Q: The target is gamma-crystallin M2-like protein from Clupeocephala, possibly a single domain of it: MGKIIFYEGRNFQGRHWECSSDCMDTFRHFNCCNSIRVSGGHWVAYEKPYYMGYQYILGPGEYPDYHCWMGFNNCIRSCQMFPPVLRQVIA

The starting binder is a nanobody, numbered sequentially along its chain: EVQLVESGGGLVQTGGSLRLSCTASGSISSFYTMGWYRQVPGTQYELVAGIQPFNFIIYEDSVKGRFTISRDNAKNTLYLQMNSLKPEDTGMYYCAGYLPSTGSISWGQGTQVTVSS

Structure prediction before any mutation:
Amino acid sequence: MGKIIFYEGRNFQGRHWECSSDCMDTFRHFNCCNSIRVSGGHWVAYEKPYYMGYQYILGPGEYPDYHCWMGFNNCIRSCQMFPPVLRQVIA
Amino acid sequence: EVQLVESGGGLVQTGGSLRLSCTASGSISSFYTMGWYRQVPGTQYELVAGIQPFNFIIYEDSVKGRFTISRDNAKNTLYLQMNSLKPEDTGMYYCAGYLPSTGSISWGQGTQVTVSS
């Protein structure tokens, strides 16, 4: 099972948070993101909460600053595993 | 080690078009992300457009609908088709790509685009 780790500082410094599932709002975990590690799978990181704003596709590896994922800024507020899992509505 | 070389810049009038090319010395398909940045001297680099895994494409709002980024893996070349050019598009345009194996961004040397009024 793959994981994504968000770091507030560049080069994997500062406060960080590890995530292994979809997250609708990262506000409680970090304020900004300047580096990322992905241990497996692909993830979509979103600029805004609730999967809104700019979308960044991140495969396995290390991303020592936000230019490495072609980010417009250091804002990431939600994330989900790629491809997104559709849940069936059980009647 | 992959090197990136830009070409296709030049002087063009407002409303004109240019096509930028970025040729890689190695396999361009190994890049996780590739994109075009631009800079006016004395300012920060601005992302213009990028290609992400699975051919997801991102554009800066100011160029959306006017610029088209594309990639030709057989030719090891990334393109930026720039239409309806404006004076504010003037700047040095850089090709960049991220290789997971290096842990750093590869940058080209840049190509100048000048849009006259």

A: Every structure and outcome here is a computed view of the interface, not a laboratory measurement.

Q: Is the binder with F56L predicted to be weaker or stronger?

A: Neither. In the binder's CDR2, leucine rests against target Ile57 as phenylalanine does, so a smaller hydrophobic side chain seems sufficient. Binder Tyr32 and Gln52 gain hydrogen bonds to the target backbone without a net benefit. The parent sequence stays.

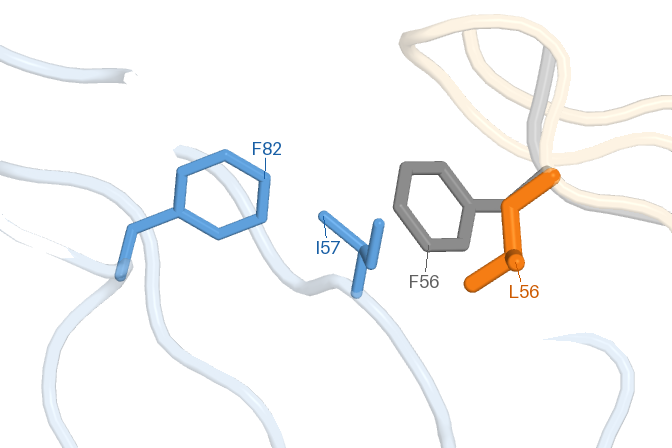
F56L beside target Ile57 and Phe82, with the old side chain gray, the new one orange and target residues blue. Here and below, any dashes link polar atoms that lie close in one sampled model; the text goes by what most predictions agree on, which may be fewer bonds.

Q: Would the T33N+I57L variant be expected to bind less well than the parent sequence?

A: No, better, and it becomes the parent sequence. In CDR1, Asn33 keeps threonine's contact with target Met70, and its amide adds a hydrogen bond to the backbone of target Cys68. Binder position 57, in CDR2, has no stable contact either way. Binder Gln52 also gains a backbone bond to target Ile57, and binder Asp61 meets target Tyr54. The added bonds plausibly help, though neither edit is tested alone.

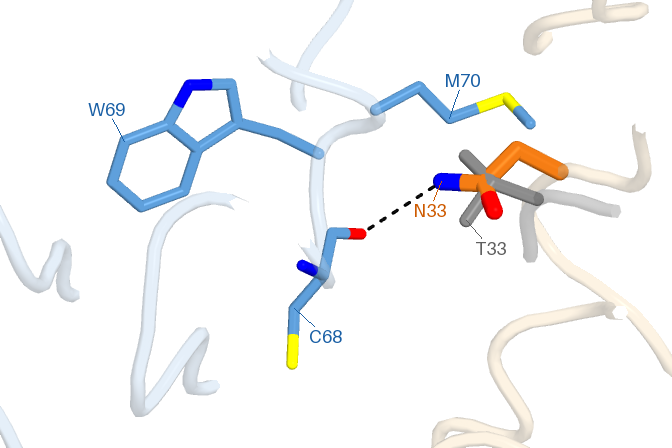
T33N with target Cys68, Trp69 and Met70.

Q: Does Y98V+I105D compromise predicted recognition?

A: No, it is about the same, so the parent sequence stands. In CDR3, Val98 keeps target Cys68 but loses tyrosine's contact with Tyr63 and its bond to the Glu62 backbone. Asp105 leaves target His67 and only grazes Cys68. New contacts from binder Tyr32 and Pro100 may compensate.

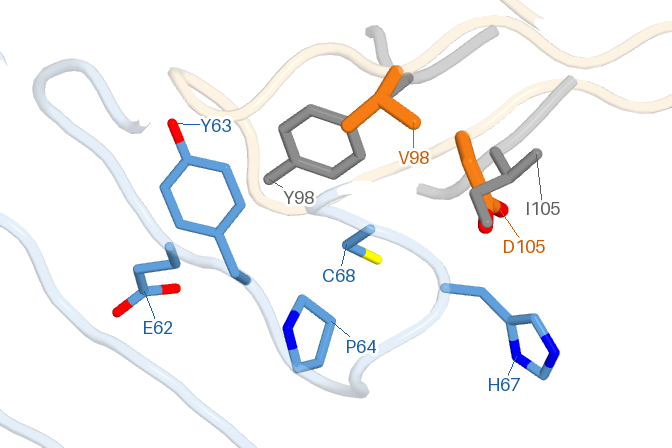
Y98V+I105D near target Glu62, Tyr63, His67 and Cys68.

Q: Weaker or stronger in the model: G35R+P53L?

A: Far weaker, with no reliable binding arrangement, and the pair is dropped. In the parent sequence, CDR1's Gly35 brushes target Met70 and CDR2's Pro53 lies against target Ile57. A long, charged arginine may not fit, or losing proline may loosen the loop.

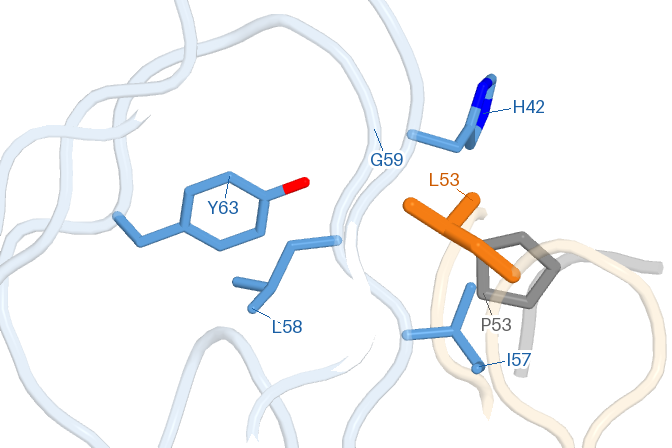
P53L laid onto the parent's pose, near target His42, Ile57 and Leu58.

Q: Would Y32T+F54Y be predicted to bind less well?

A: No, about as well, and the parent sequence remains. CDR1's position 32 loses its contact with target Gly59. In CDR2, the new tyrosine keeps target His42 and Phe82 but leaves Ile57, so an aromatic ring preserves much of phenylalanine's role. Binder Asn33 loses its hydrogen bond, while binder Trp107 reaches target His67.

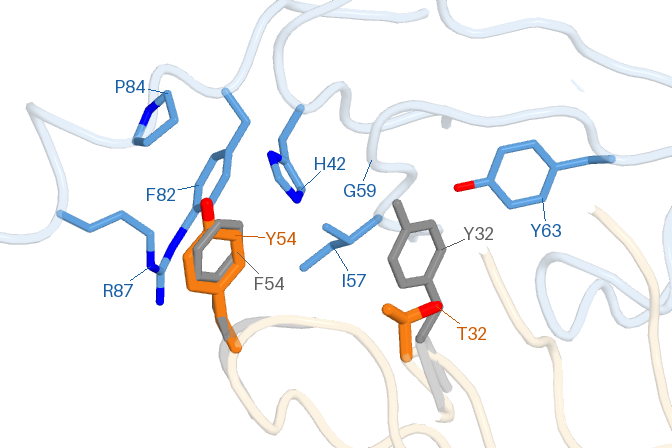
Y32T+F54Y with target His42, Ile57, Gly59 and Phe82.

Q: Does N33K+G103N compromise recognition in the model?

A: Yes, and it is set aside. Lys33 still touches target Met70 but bonds to the backbone of Ile57 and Trp69 instead of Cys68. In CDR3, Asn103 settles against target Pro64, which glycine only skims, and binder Ile105 loses target His67. Burying lysine's charge may cost more than its bonds return, but either edit could be responsible.

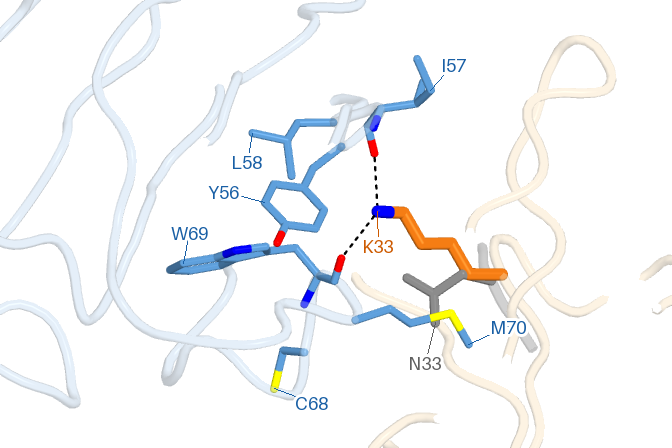
N33K among target Ile57, Cys68, Trp69 and Met70.

Q: Is F54M+G103F predicted to be weaker or stronger?

A: Weaker, so neither edit is kept. Binder Met54 holds target Phe82 but loses His42 and Ile57, suggesting that a flexible chain covers this patch less well than a ring. Binder Phe103 reaches target Gly61 and Glu62, but its own effect cannot be separated.

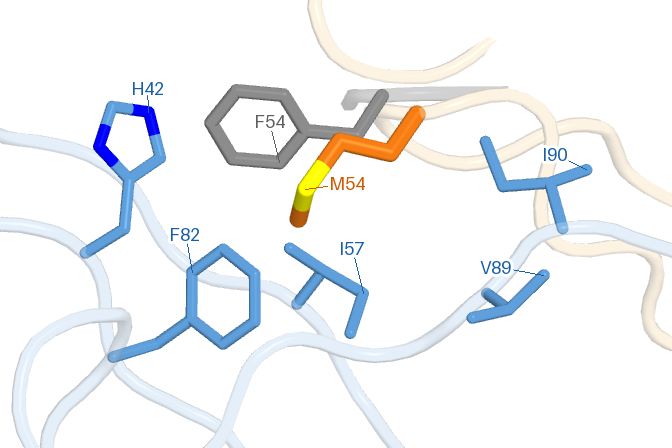
F54M near target His42, Ile57 and Phe82.

Q: Would Y98W alone be expected to bind less well?

A: Yes, and the binder keeps Tyr98. Tryptophan still lies against target Tyr63 and Cys68, but the hydrogen bond to the Glu62 backbone disappears. Since the Val98 candidate also lacks that bond and holds its level, tryptophan's bulk may contribute too.

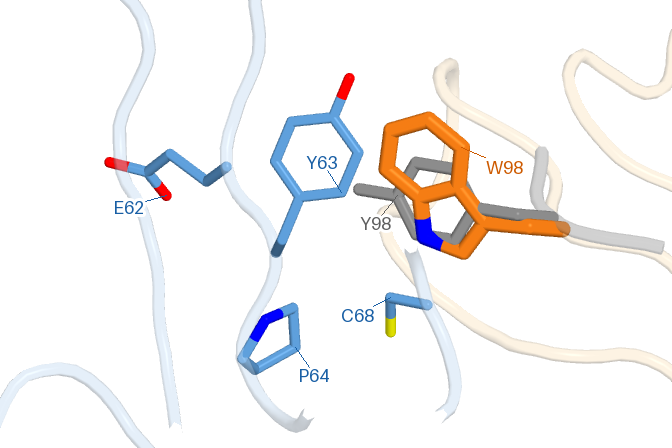
Y98W with target Glu62, Tyr63 and Cys68.

Q: Does N33D+G103S compromise predicted recognition?

A: Yes, severely, and it is discarded. The model cannot place this binder with confidence. Aspartate lacks the amide hydrogens that Asn33 can offer the backbone of target Cys68, and it would put a charge beside Met70. That is a plausible cause, although serine may also restrict CDR3 near target Pro64.

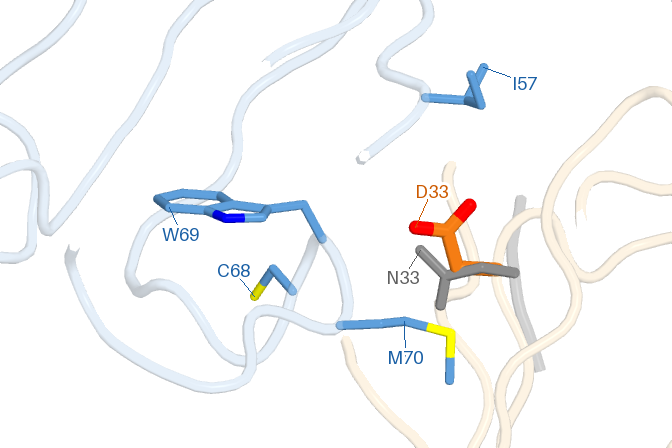
N33D laid onto the parent's pose, near target Cys68, Trp69 and Met70.

Q: Weaker or stronger by prediction: F54H+F56L?

A: Far weaker, so the parent sequence stays. Binder His54 touches target Phe82 and Arg87 but abandons His42 and Ile57, while binder Leu56 keeps target Ile57. Contacts from binder Gln52, Ile58 and Asp61 also fall away. F56L is neutral in the starting binder, which points toward the smaller, more polar histidine ring as the likelier cause.

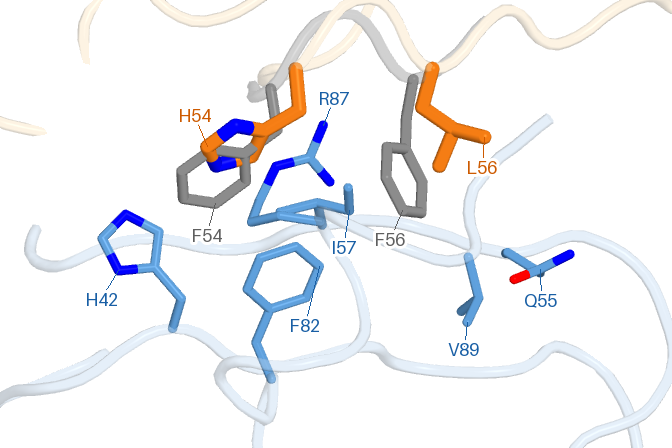
F54H+F56L with target His42, Ile57, Phe82 and Arg87.

Q: Would Y32D+P100V be expected to bind less well?

A: No, better, and both edits enter the parent sequence. Asp32 gives up tyrosine's contact with target Gly59. In CDR3, where Pro100 has no lasting contact, valine nestles against target Gly61 and Tyr63. This added nonpolar contact is a likely source of the gain, though the edits come together.

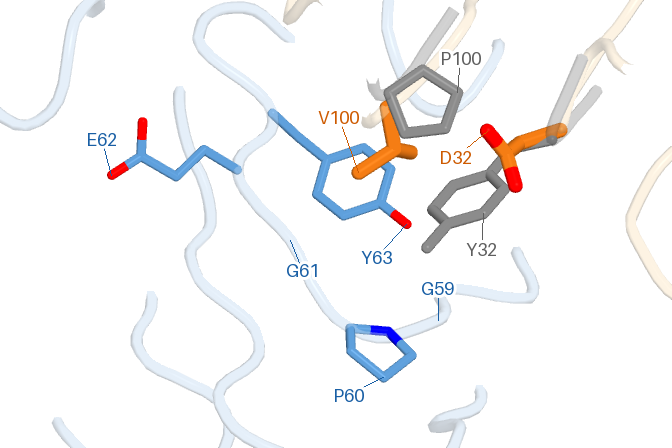
Y32D+P100V along target Gly59, Pro60, Gly61 and Tyr63.

Q: Does F56S+I105V compromise modelled recognition?

A: Yes, and it is not carried forward. Binder Phe56 now covers target Ile57 and Phe82, whereas serine scarcely reaches Ile57. Binder Val105 loses target His67 and most of its contact with Cys68. Both edits remove hydrophobic surface, but the earlier tolerance of Asp105 makes serine the stronger suspect.

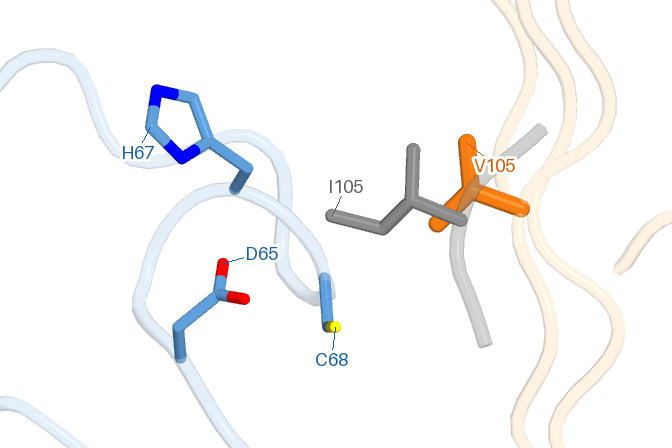
I105V near target Asp65, His67 and Cys68.

Q: Is G35E+Y59Q predicted to be weaker or stronger?

A: Far weaker, with no dependable docking, and it is dropped. Glutamate would bring bulk and charge to the spot where binder Gly35 skims target Met70. CDR2's Tyr59 only brushes target Tyr54 and Phe72, but it might support the binder's own fold.

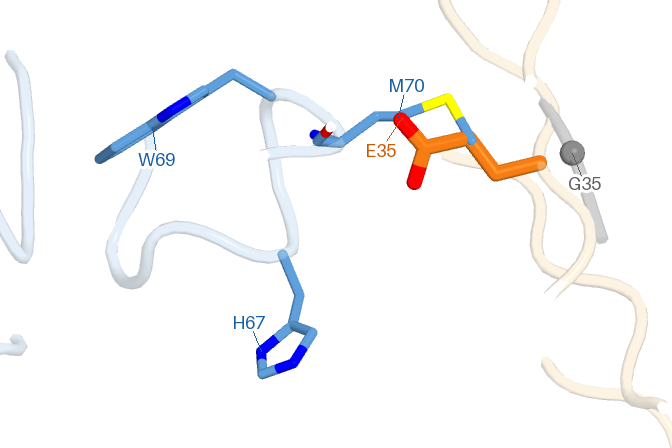
G35E laid onto the parent's pose, near target His67, Trp69 and Met70.

Q: Would G35F+Y98W be predicted to bind less well?

A: Yes, much less well, again with no trustworthy placement, so the parent sequence stands. Y98W is already unfavorable alone, though it still docks. Arginine, glutamate and now phenylalanine at binder position 35 all accompany a collapse, suggesting little room near target Met70, although each comes with another edit.

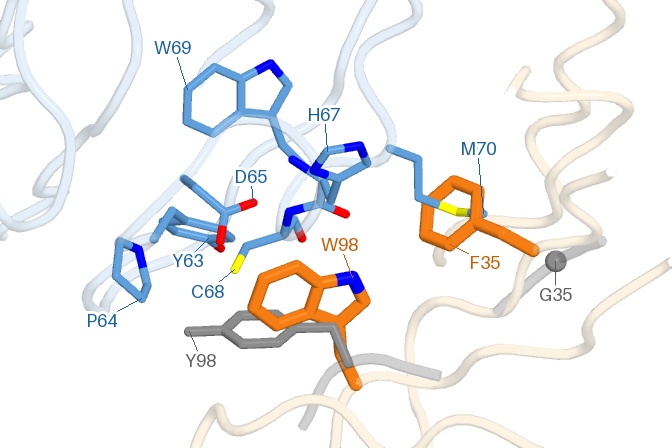
G35F+Y98W laid onto the parent's pose, near target Tyr63, Cys68 and Met70.

Q: Does N33T+V100T compromise predicted recognition?

A: Yes, and neither edit stays. Binder position 33 touches target Met70 either way, and asparagine's hydrogen bond is not evident in this parent sequence. Thr100 leaves target Gly61 and Tyr63 and merely grazes Pro60, while binder Gln52 loses its bond to target Ile57. Trading a valine methyl for a hydroxyl may suit that patch poorly.

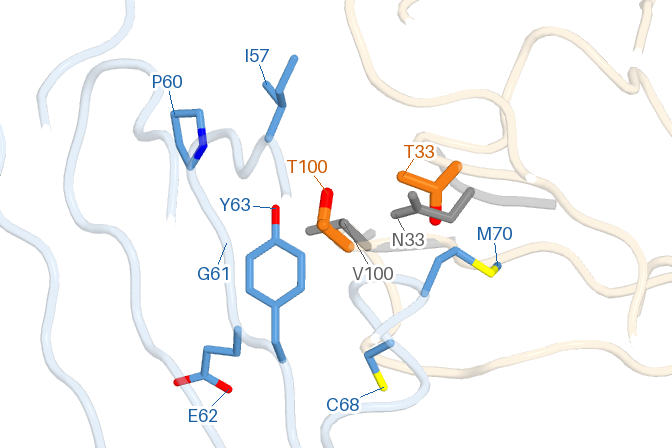
N33T+V100T with target Pro60, Gly61, Tyr63 and Met70.

Q: Weaker or stronger in the model: I58P+Y59A?

A: Far weaker, with no credible complex, and it is discarded. CDR2's Ile58 normally sits among target Tyr54, Tyr56 and Phe72. Proline could distort the binder's strand and spoil that hydrophobic fit, while alanine removes the neighboring ring of binder Tyr59.

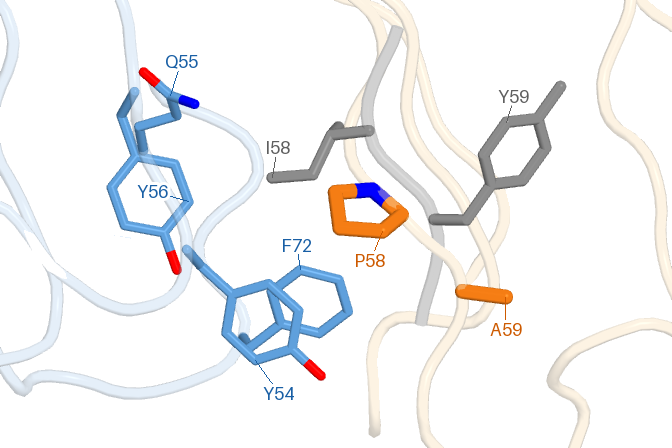
I58P+Y59A laid onto the parent's pose, near target Tyr54, Tyr56 and Phe72.

Q: Would M34V be expected to bind less well?

A: No, better, and it joins the parent sequence. Both side chains at this CDR1 position make only glancing contact with target Met70, so the contacts do not explain the gain. Valine favors strands and might steady the binder internally.

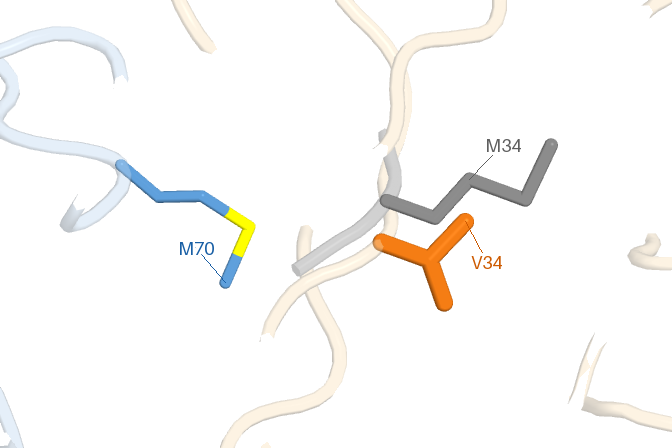
M34V beside target Met70.

Q: Does V34M+V100T compromise modelled recognition?

A: Yes, so both valines stay. Binder Met34 again only skims target Met70, which binder Tyr37 now contacts. Thr100 keeps target Tyr63 but loses Gly61. Undoing the favorable M34V could explain the decline by itself, so threonine's share is uncertain.

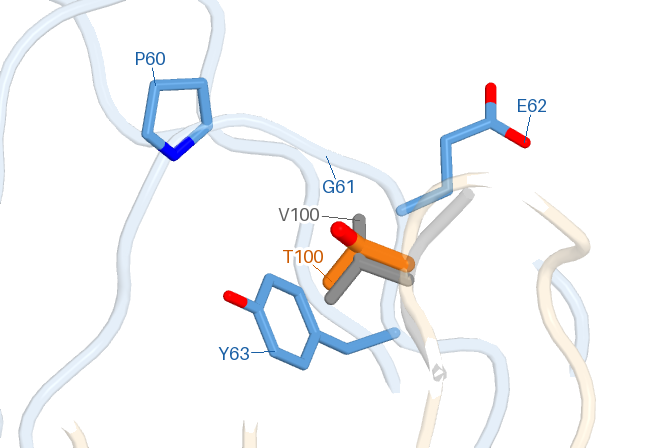
V100T near target Pro60, Gly61 and Tyr63.

Q: Is V100I predicted to be weaker or stronger?

A: Neither, and the binder keeps Val100. Isoleucine meets the same target residues, Gly61 and Tyr63. Either branched hydrophobic side chain seems to serve, with no evident benefit from the extra carbon.

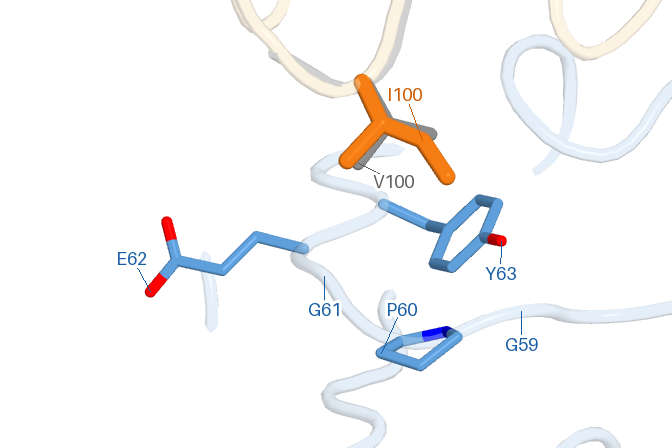
V100I with target Gly61, Glu62 and Tyr63.

Q: Which design comes out best overall?

A: The one carrying Y32D+T33N+M34V+I57L+P100V. It is predicted to bind far better than the starting binder, with moderate confidence in its interface.

Its sequence is: EVQLVESGGGLVQTGGSLRLSCTASGSISSFDNVGWYRQVPGTQYELVAGIQPFNFLIYEDSVKGRFTISRDNAKNTLYLQMNSLKPEDTGMYYCAGYLVSTGSISWGQGTQVTVSS

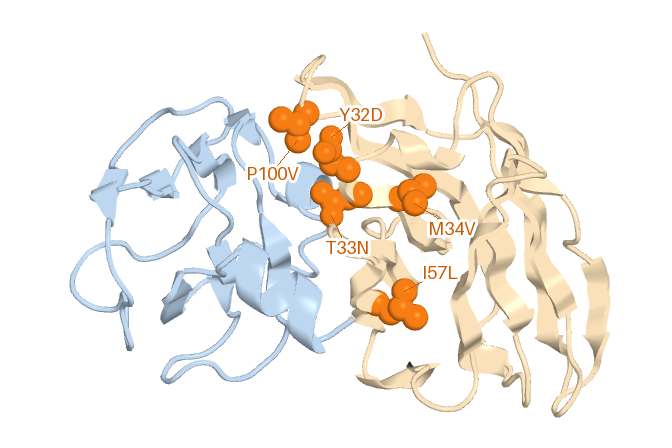
The final complex, with the target pale blue, the binder pale orange and side chains that differ from the start as orange spheres.

Q: What does this target want from a binder?

A: The predictions favor hydrophobic coverage supported by hydrogen bonds to the target backbone. In CDR2, they favor phenylalanine or tyrosine at 54 against target His42 and Phe82, phenylalanine or leucine at 56 against target Ile57, and Ile58 among target Tyr54, Tyr56 and Phe72. Binder Pro53 also meets target Ile57, and binder Gln52 bonds to the backbone of target Gln55 and Ile57.

In CDR1, they favor Asn33, which bonds to target Cys68 and touches Met70, followed by Val34 and Gly35. In CDR3, they favor valine or isoleucine at 100 against target Gly61 and Tyr63. Binder Tyr98 and Ile105 cover the surface around target Cys68, though they can be replaced together. Framework residues Tyr37, Leu47, Glu60 and Asp61, never varied, complete the contact with target His67, Met70, Phe72 and Tyr54.

On the binder, the predictions disfavor tryptophan at 98 and methionine at 34. With less certainty, because the edits come in pairs, they also disfavor large side chains at 35, charge at 33, histidine or methionine at 54, serine at 56, proline at 58 and threonine at 100.